Mutations in an antibody Fv against a clostridial ATP-dependent DNA helicase

The site on this ATP-dependent DNA helicase from Clostridia poses a mixed chemical problem. Exposed phenylalanines lie close to acidic side chains and a glycine-containing loop, so a binder has to cover nonpolar surface while finding partners for nearby charges and backbone groups.

The target sequence, possibly a single domain of the protein, is: MERKKVINFSNRFFSNLEQFGLDFNKAKQNILSHIEEKEKDLSLDKRMVFYTPYIEDGKKYMLAGFVTKKEKSIFIEANSIWDKGFNPEDIIVTETNIRIIK

The starting Fv is: VH: EVQLVESGGGLVQPGGSLRLSCAASGFTISDYNIHWVRQAPGKGLEWVAYINLKGGKTDYADSVKGRFTISADTSKNTAYLQMNSLRAEDTAVYYCARSEVNIDSPLVGFLDYWGQGTLVTVSS VL: DIQMTQSPSSLSASVGDRVTITCRASQDIFSQLAWYQQKPGKAPKLLIYSASNLASGVPSRFSGSGSGTDFTLTISSLQPEDFATYYCQQALSRPRTFGQGTKVEIK

The two are predicted to dock like this:
């Protein structure tokens, strides 16, 4: 059973893309792919936090945002990008924020 | 006062080379992205290249990729566009412009200051 | 590449007229759109950023609206200094792309 993914982006996320010189389409596809991989771990009707690794031109980043699974859709809100602090090896989805050491 | 001043334009034969300079004052270029945008006579604007100094990234329009190189010298607060293998269709006024990268600025990603332009003419 | 299409290519108007210029993106660019004004022999000047925000020093008769693929620049009461060419530009992805321009001329 495949749900429609709807992705939106905060102004902070767009600013982070420009700040780090990152490609919008690559970052978007990274988020979509990792959320799809973790779809079974999402709780229905609960707004969860995601943190996913992202590599561009050999440098590591973490993409962060919110995801809400509904009956027919998954709503994704890409919020921010980080180049320091917490660096997971794979996507993490949780009900609580993880502190990011700057 | 924020200023960008282009120089190095002129008349060059097809297949020739030219180096444009974009001297910045009133801000430190390593804190910004620098773009080159060109305008052929009587035509619209075409983005050519940019450099993101913080991320160490450059990118180019397909029409110039492999022929043009953008670079910067932070000690001189100056960006450069090296143009090789020039063609008649490269004839244009070349502008440099900056964009914010400070995430506290609402202007991040938008070309808020432009230079006056320098004319490059590629003709036999 | 994201194509930006402006309409009209040119228009004639009188001082005091309300002028609208439209810009359409070939794909969703959210609100990542700017408007620039260019007078003959001069560099472009930023008017509107993020679809609807006035740049510093831009008169309040200018306004921008839209999101997604359809955007509008409006001049509520055209002034003599507003006769120029106007360009939209998407700021979402590289290459940055501009509309072909709209020339606003005196009638």
């Amino acid at each position: 059973m495949e749900r429609k993914k709807v992705i939106n982006f905060s102004n902070r996320f767009f600013s982070n893309l420009e700040q780090f010189g990152l490609d919008f389409n690559k970052a978007k596809q990274n988020i979509l792919s990792h959320i799809e991989e973790k779809e079974k771990d999402l709780s229905l009707d609960k707004r969860m936090v995601f943190y996913t690794p992202y590599i561009e031109d050999g440098k590591k980043y973490m993409l962060a945002g919110f995801v809400t699974k509904k009956e027919k859709s998954i709503f994704i809100e890409a919020n921010s990008i980080w180049d320091k602090g917490f660096n997971p090896e794979d996507i993490i989805v949780t009900e609580t924020n993880i502190r990011i050491i700057k | 006062e924020v200023q960008l001043v282009e120089s190095g334009g002129g008349l060059v034969q097809p297949g020739g080379s030219l180096r444009l300079s974009c001297a910045a004052s009133g801000f430190t270029i390593s804190d910004y992205n620098i773009h080159w945008v060109r305008q052929a006579p009587g035509k619209g604007l075409e983005w050519v290249a940019y450099i993101n100094l913080k991320g160490g990234k450059t990118d180019y329009a397909d029409s110039v990729k492999g022929r043009f190189t953008i670079s910067a010298d932070t000690s001189k607060n100056t960006a450069y566009l090296q143009m090789n293998s020039l063609r008649a269709e490269d004839t244009a006024v070349y502008y440099c412009a900056r964009s914010e990268v400070n995430i506290d600025s609402p202007l991040v990603g938008f070309l808020d200051y432009w230079g006056q332009g320098t004319l490059v003419t590629v003709s036999s | 590449d994201i194509q930006m299409t402006q309409s009209p290519s040119s228009l004639s108007a009188s001082v005091g007229d309300r002028v609208t210029i439209t810009c359409r993106a070939s794909q969703d660019i959210f609100s990542q759109l700017a408007w620039y004004q260019q007078k003959p022999g001069k560099a472009p000047k930023l008017l509107i950023y993020s679809a609807s925000n006035l740049a510093s020093g831009v008169p309040s008769r200018f306004s921008g609206s839209g999101s997604g693929t359809d955007f509008t620049l409006t001049i509520s009461s055209l002034q003599p200094e507003d006769f120029a060419t106007y360009y939209c530009q998407q700021a979402l992805s590289r290459p940055r792309t501009f509309g072909q321009g709209t020339k606003v001329e005196i009638k």

Numbering runs sequentially along each chain, without an antibody scheme. Binder residues are marked VH or VL, and unmarked residues are the target's. Binding has not been measured, and every structure and effect here comes from a prediction model.

At the start, VL F30, VL Q32 and VL L92 cover the aromatic patch of F9, F14 and F24. CDR-H3 lies along the helix bearing S15, E18 and Q19, while VL R96 pairs with E18 and VH K57 with E56 and D57. Each mutant is compared with the parent, the best design up to that point.

1. VH Y50->S lowers predicted affinity. The CDR-H2 tyrosine only grazes G21, and serine makes no lasting contact. VH N52 also loses its contact with G21, and VH V101 with E18, which suggests that the ring supports neighbouring residues. The parent is kept.

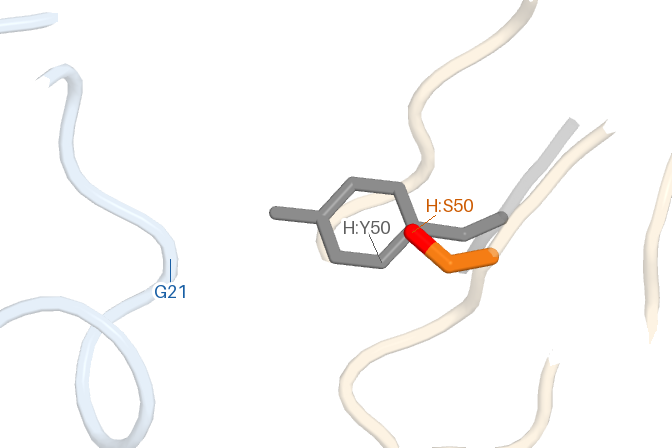
VH Y50->S beside G21, with the old side chain in gray, the new one in orange and target residues in blue. In every panel, a dashed line is a polar contact in that particular model; the text goes by what most predictions agree on, which may be fewer bonds.

2. VH I103->P + VL S31->N is predicted to stabilize the complex. In CDR-H3, proline keeps the isoleucine's contact with Q19 but gives up S15. In CDR-L1, asparagine hydrogen-bonds to N11, where serine had no steady partner. The new bond or a stiffer CDR-H3 could be responsible, and the two cannot be separated here. Both mutations are carried forward.

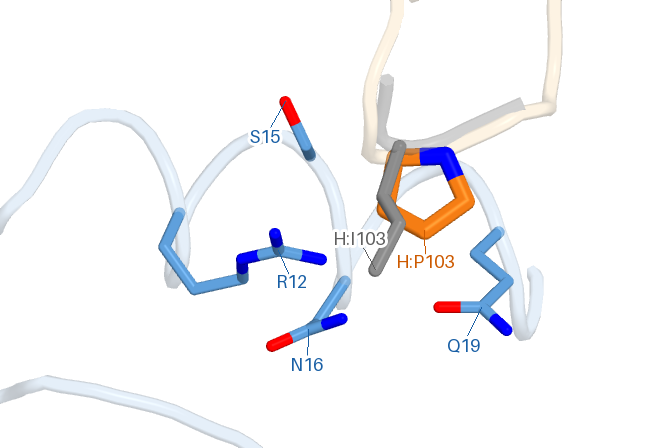
VH I103->P with R12, S15, N16 and Q19.

3. With VL F30->Y, predicted binding is essentially unchanged. Either ring lies against F9, F14 and F24 from CDR-L1, and the hydroxyl appears to fit without adding anything. The parent retains phenylalanine.

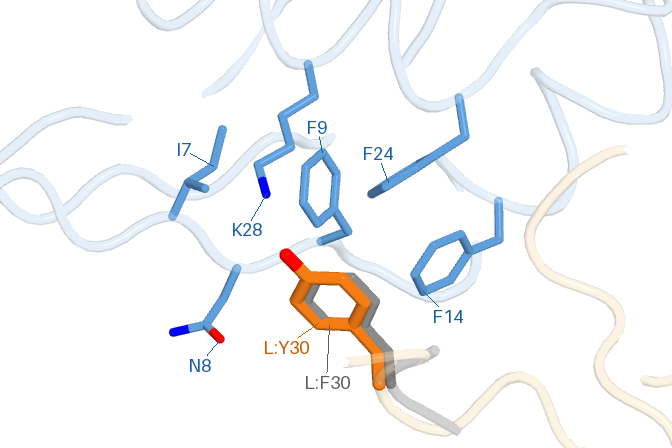
VL F30->Y with F9, F14, F24 and nearby residues.

4. VH Y50->F + VH K57->W is much less likely to bind, by the model, which finds no reliable placement for the Fv. In the parent, VH Y50 brushes E18 and G21, while VH K57 forms salt bridges with E56 and D57 and a hydrogen bond to the G21 backbone. Tryptophan cannot supply that charge, a plausible cause, although the lost tyrosine hydroxyl may also matter. Neither mutation is kept.

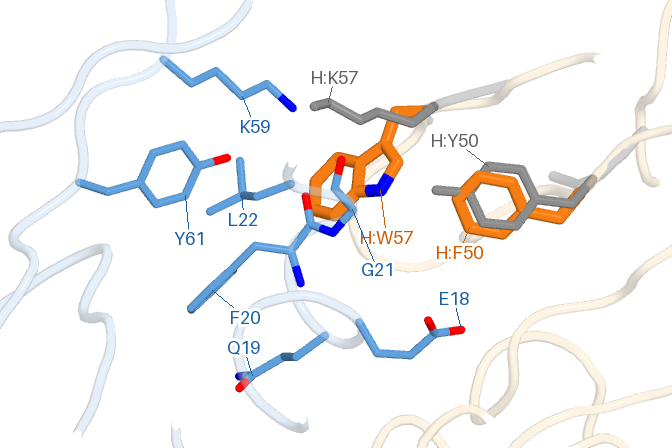
VH Y50->F + VH K57->W with E18, Q19, F20, G21, L22 and nearby residues.

5. VL Q32->R raises predicted affinity. This CDR-L1 position rests against F14 both before and after, so the contacts do not explain the gain. Arginine can interact favorably with an aromatic face, and its charge may suit the nearby E18, but both are inferences. This mutant becomes the parent.

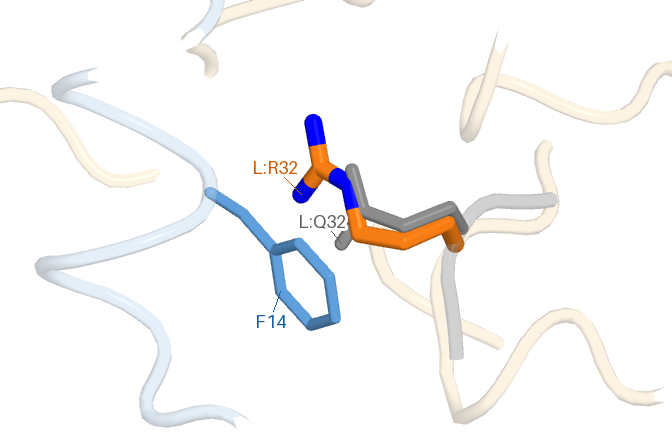
VL Q32->R beside F14.

6. VL L92->Y is predicted to be severely damaging. Leucine in CDR-L3 fits against F14 and F24, whereas the tyrosine mutant yields no trustworthy complex. The longer, rigid side chain may be unable to occupy the same space. Leucine stays.

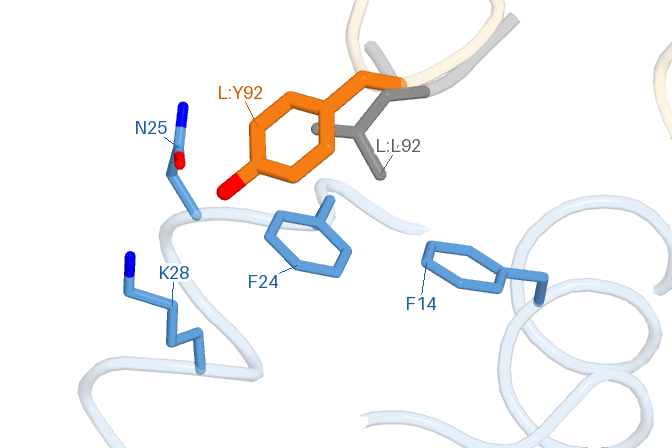
VL L92->Y with F14, F24, N25 and K28.

7. Predicted binding is reduced by VH K57->L. Leucine reaches F20 but forfeits the salt bridges to E56 and D57 and the hydrogen bond to G21. Elsewhere, CDR-H3 gains contacts with N11, R12 and S15, while VH P103 leaves Q19, VH V108 leaves E18 and VL F30 leaves F14. The lysine seems to hold the wider interface in register, and it is retained.

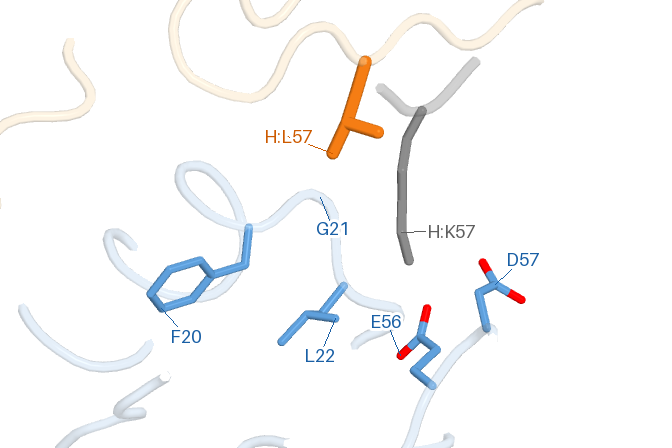
VH K57->L with F20, G21, L22, E56 and D57.

8. VH G55->V is predicted to be advantageous. Glycine at this CDR-H2 position has no steady contact, whereas valine sits against F20. The likely benefit is extra nonpolar burial, obtained this time with VH K57 still in place. The valine joins the parent.

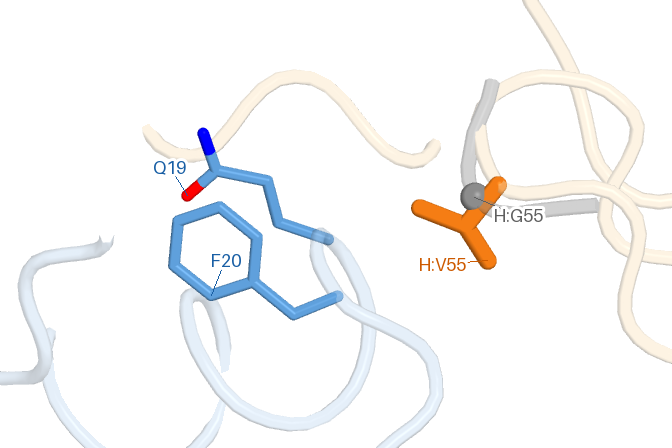
VH G55->V with Q19 and F20.

9. VH K57->Y + VL R94->T + VL R96->N is predicted to destabilize the complex greatly. The model cannot settle on a binding mode. The mutations remove the lysine that pairs with E56 and D57, the CDR-L3 arginine that pairs with E18, and VL R94, which skims G21 and L22. Losing so much positive charge opposite acidic residues is a likely cause, though no single mutation can be blamed. The parent stands.

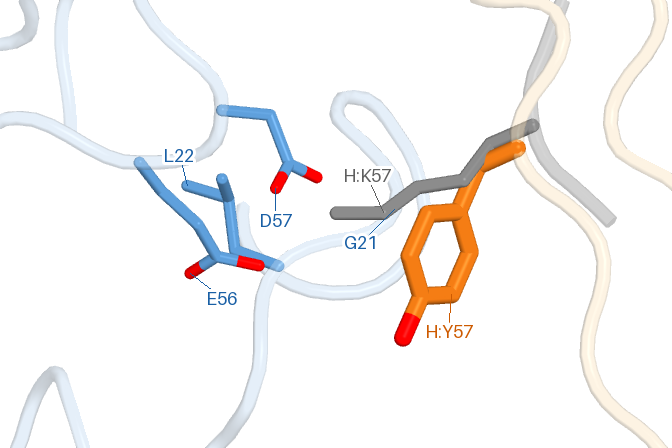
VH K57->Y, laid onto the parent's pose, with G21, L22, E56 and D57.

10. For VH K57->T + VL R32->F, predicted affinity is far lower. No dependable structure of the complex emerges. Threonine is short and neutral, unsuited to replacing the lysine's salt bridges, and phenylalanine removes the cation beside F14. Either change could contribute, and both are discarded.

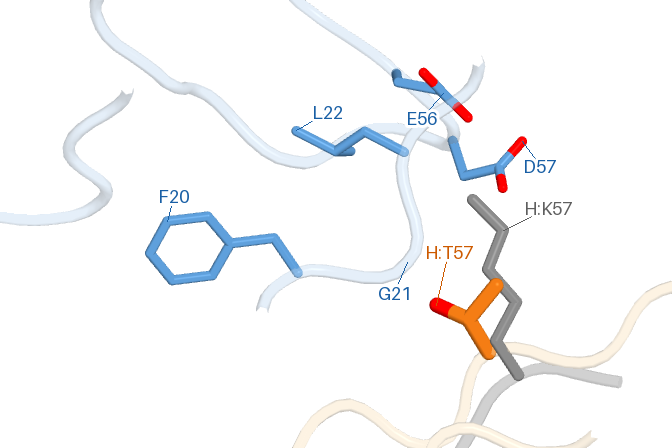
VH K57->T with F20, G21, L22, E56 and D57.

11. Predicted binding is improved by VH V108->T + VL F30->Y + VL S93->T. In CDR-H3, threonine keeps the valine's contacts with S15 and E18 while offering a hydroxyl to that polar surface. VL Y30 covers the same phenylalanines as before. In CDR-L3, VL T93 meets F24, where serine had no stable contact. VH K57 also settles against D57, and VH P103 against S15. Since the tyrosine alone was neutral in mutant 3, the threonines are the likelier contributors, but neither is tested separately. All three mutations are carried forward.

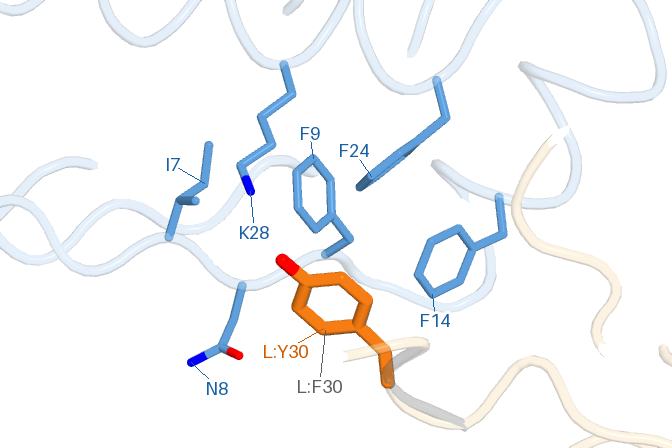
VL F30->Y with F9, F14, F24 and nearby residues.

12. VH G109->D + VL R94->Y + VL R96->Y makes binding much less likely, by the model. The Fv cannot be placed with any certainty. In the parent, VL R94 hydrogen-bonds to the G21 backbone, VL R96 pairs with E18, and VH G109 in CDR-H3 lies at the edge of E18. Removing that glutamate's counter-charge while adding an acid nearby is probably unfavorable, though the individual effects are unresolved. None is adopted.

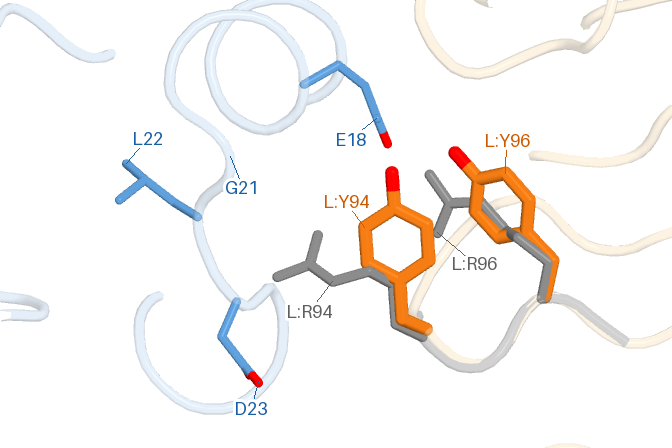
VL R94->Y + VL R96->Y, laid onto the parent's pose, with E18, G21, L22 and D23.

13. VH V55->I is predicted to be tolerated, with no clear gain. Isoleucine meets F20 as valine does, while VH N52 loses its hydrogen bond to the E18 backbone and VH K57 fits less closely against D57. Valine seems large enough, and it remains.

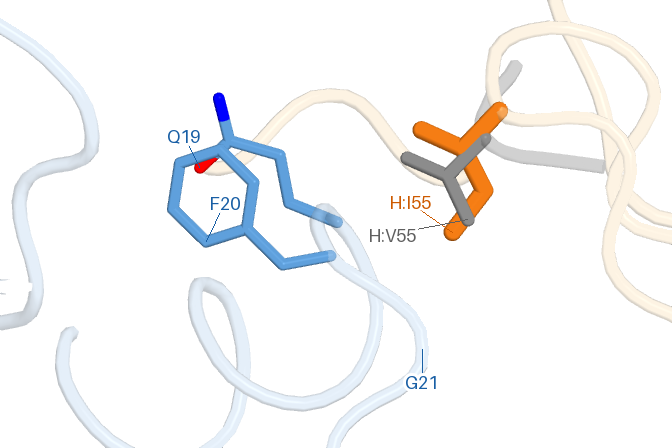
VH V55->I with Q19, F20 and G21.

14. VL L92->Y, now in the current parent, sharply lowers predicted affinity. Tyrosine keeps the leucine's contact with F24 but loses F14. VL Y30 gains a hydrogen bond to the I7 backbone, and VH K57 loosens against D57. Together with mutant 6, this suggests that leucine's shape matters to the fit against both rings. The parent is unchanged.

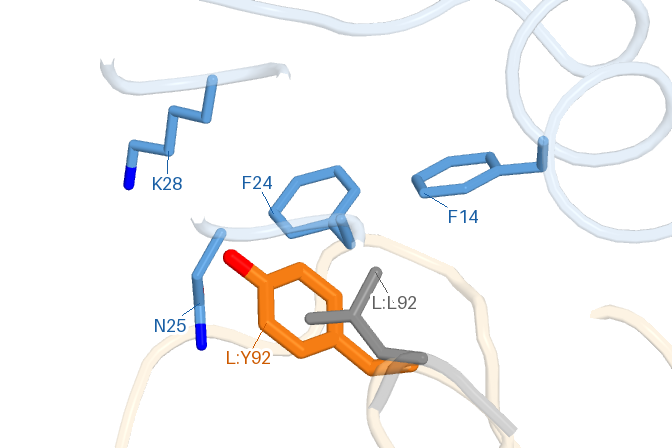
VL L92->Y with F14, F24, N25 and K28.

15. VL R32->Y is predicted to destabilize the complex strongly. Tyrosine still contacts F14 and hydrogen-bonds to N11, but VL N31 loses its own bond to N11. VH N33 gains one to E18. These exchanges do not account for so large a drop. Lost charge may contribute, as may a poorly fitting ring, since neutral glutamine also fares worse than arginine. The mutation is not kept.

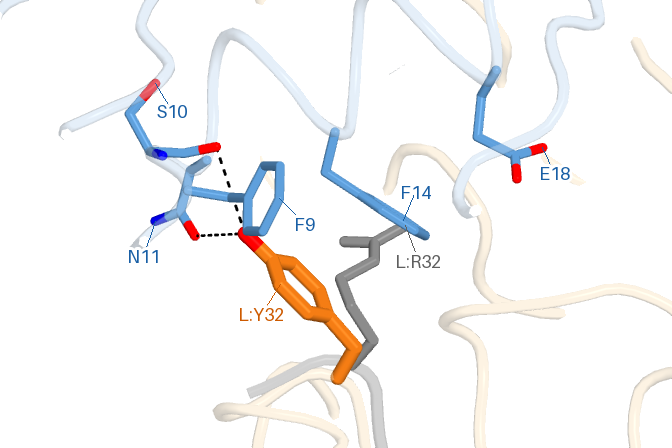
VL R32->Y with F9, S10, N11, F14 and E18.

The best design overall is mutant 11, with a confidently modelled interface and far higher predicted affinity than the start. It carries VH G55->V + VH I103->P + VH V108->T and VL F30->Y + VL S31->N + VL Q32->R + VL S93->T.

Its sequence is: VH: EVQLVESGGGLVQPGGSLRLSCAASGFTISDYNIHWVRQAPGKGLEWVAYINLKVGKTDYADSVKGRFTISADTSKNTAYLQMNSLRAEDTAVYYCARSEVNPDSPLTGFLDYWGQGTLVTVSS VL: DIQMTQSPSSLSASVGDRVTITCRASQDIYNRLAWYQQKPGKAPKLLIYSASNLASGVPSRFSGSGSGTDFTLTISSLQPEDFATYYCQQALTRPRTFGQGTKVEIK

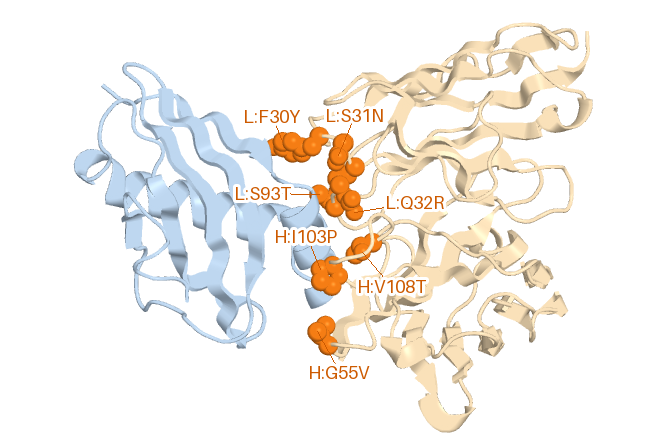
The whole final complex, with the target in pale blue, the binder in pale orange and side chains that differ from the start as orange spheres.

The predictions favor positive charge opposite the target's acids: lysine at VH 57 for E56, D57 and the G21 backbone, and arginine at VL 96 for E18, with VL R94 bonding to G21. The evidence for these two arginines comes only from combined mutations. The aromatic patch prefers phenylalanine or tyrosine at VL 30, arginine at VL 32 and leucine at VL 92, while F20 is best covered by valine or isoleucine at VH 55. VL N31, VL T93, VH P103 and VH T108 complete the interface around N11, F24 and the helix, though their separate contributions are unknown.

The predictions argue against shrinking VH Y50 to serine, trading the interface cations for neutral residues, and placing tyrosine at VL 32 or VL 92, even though both positions face aromatic rings.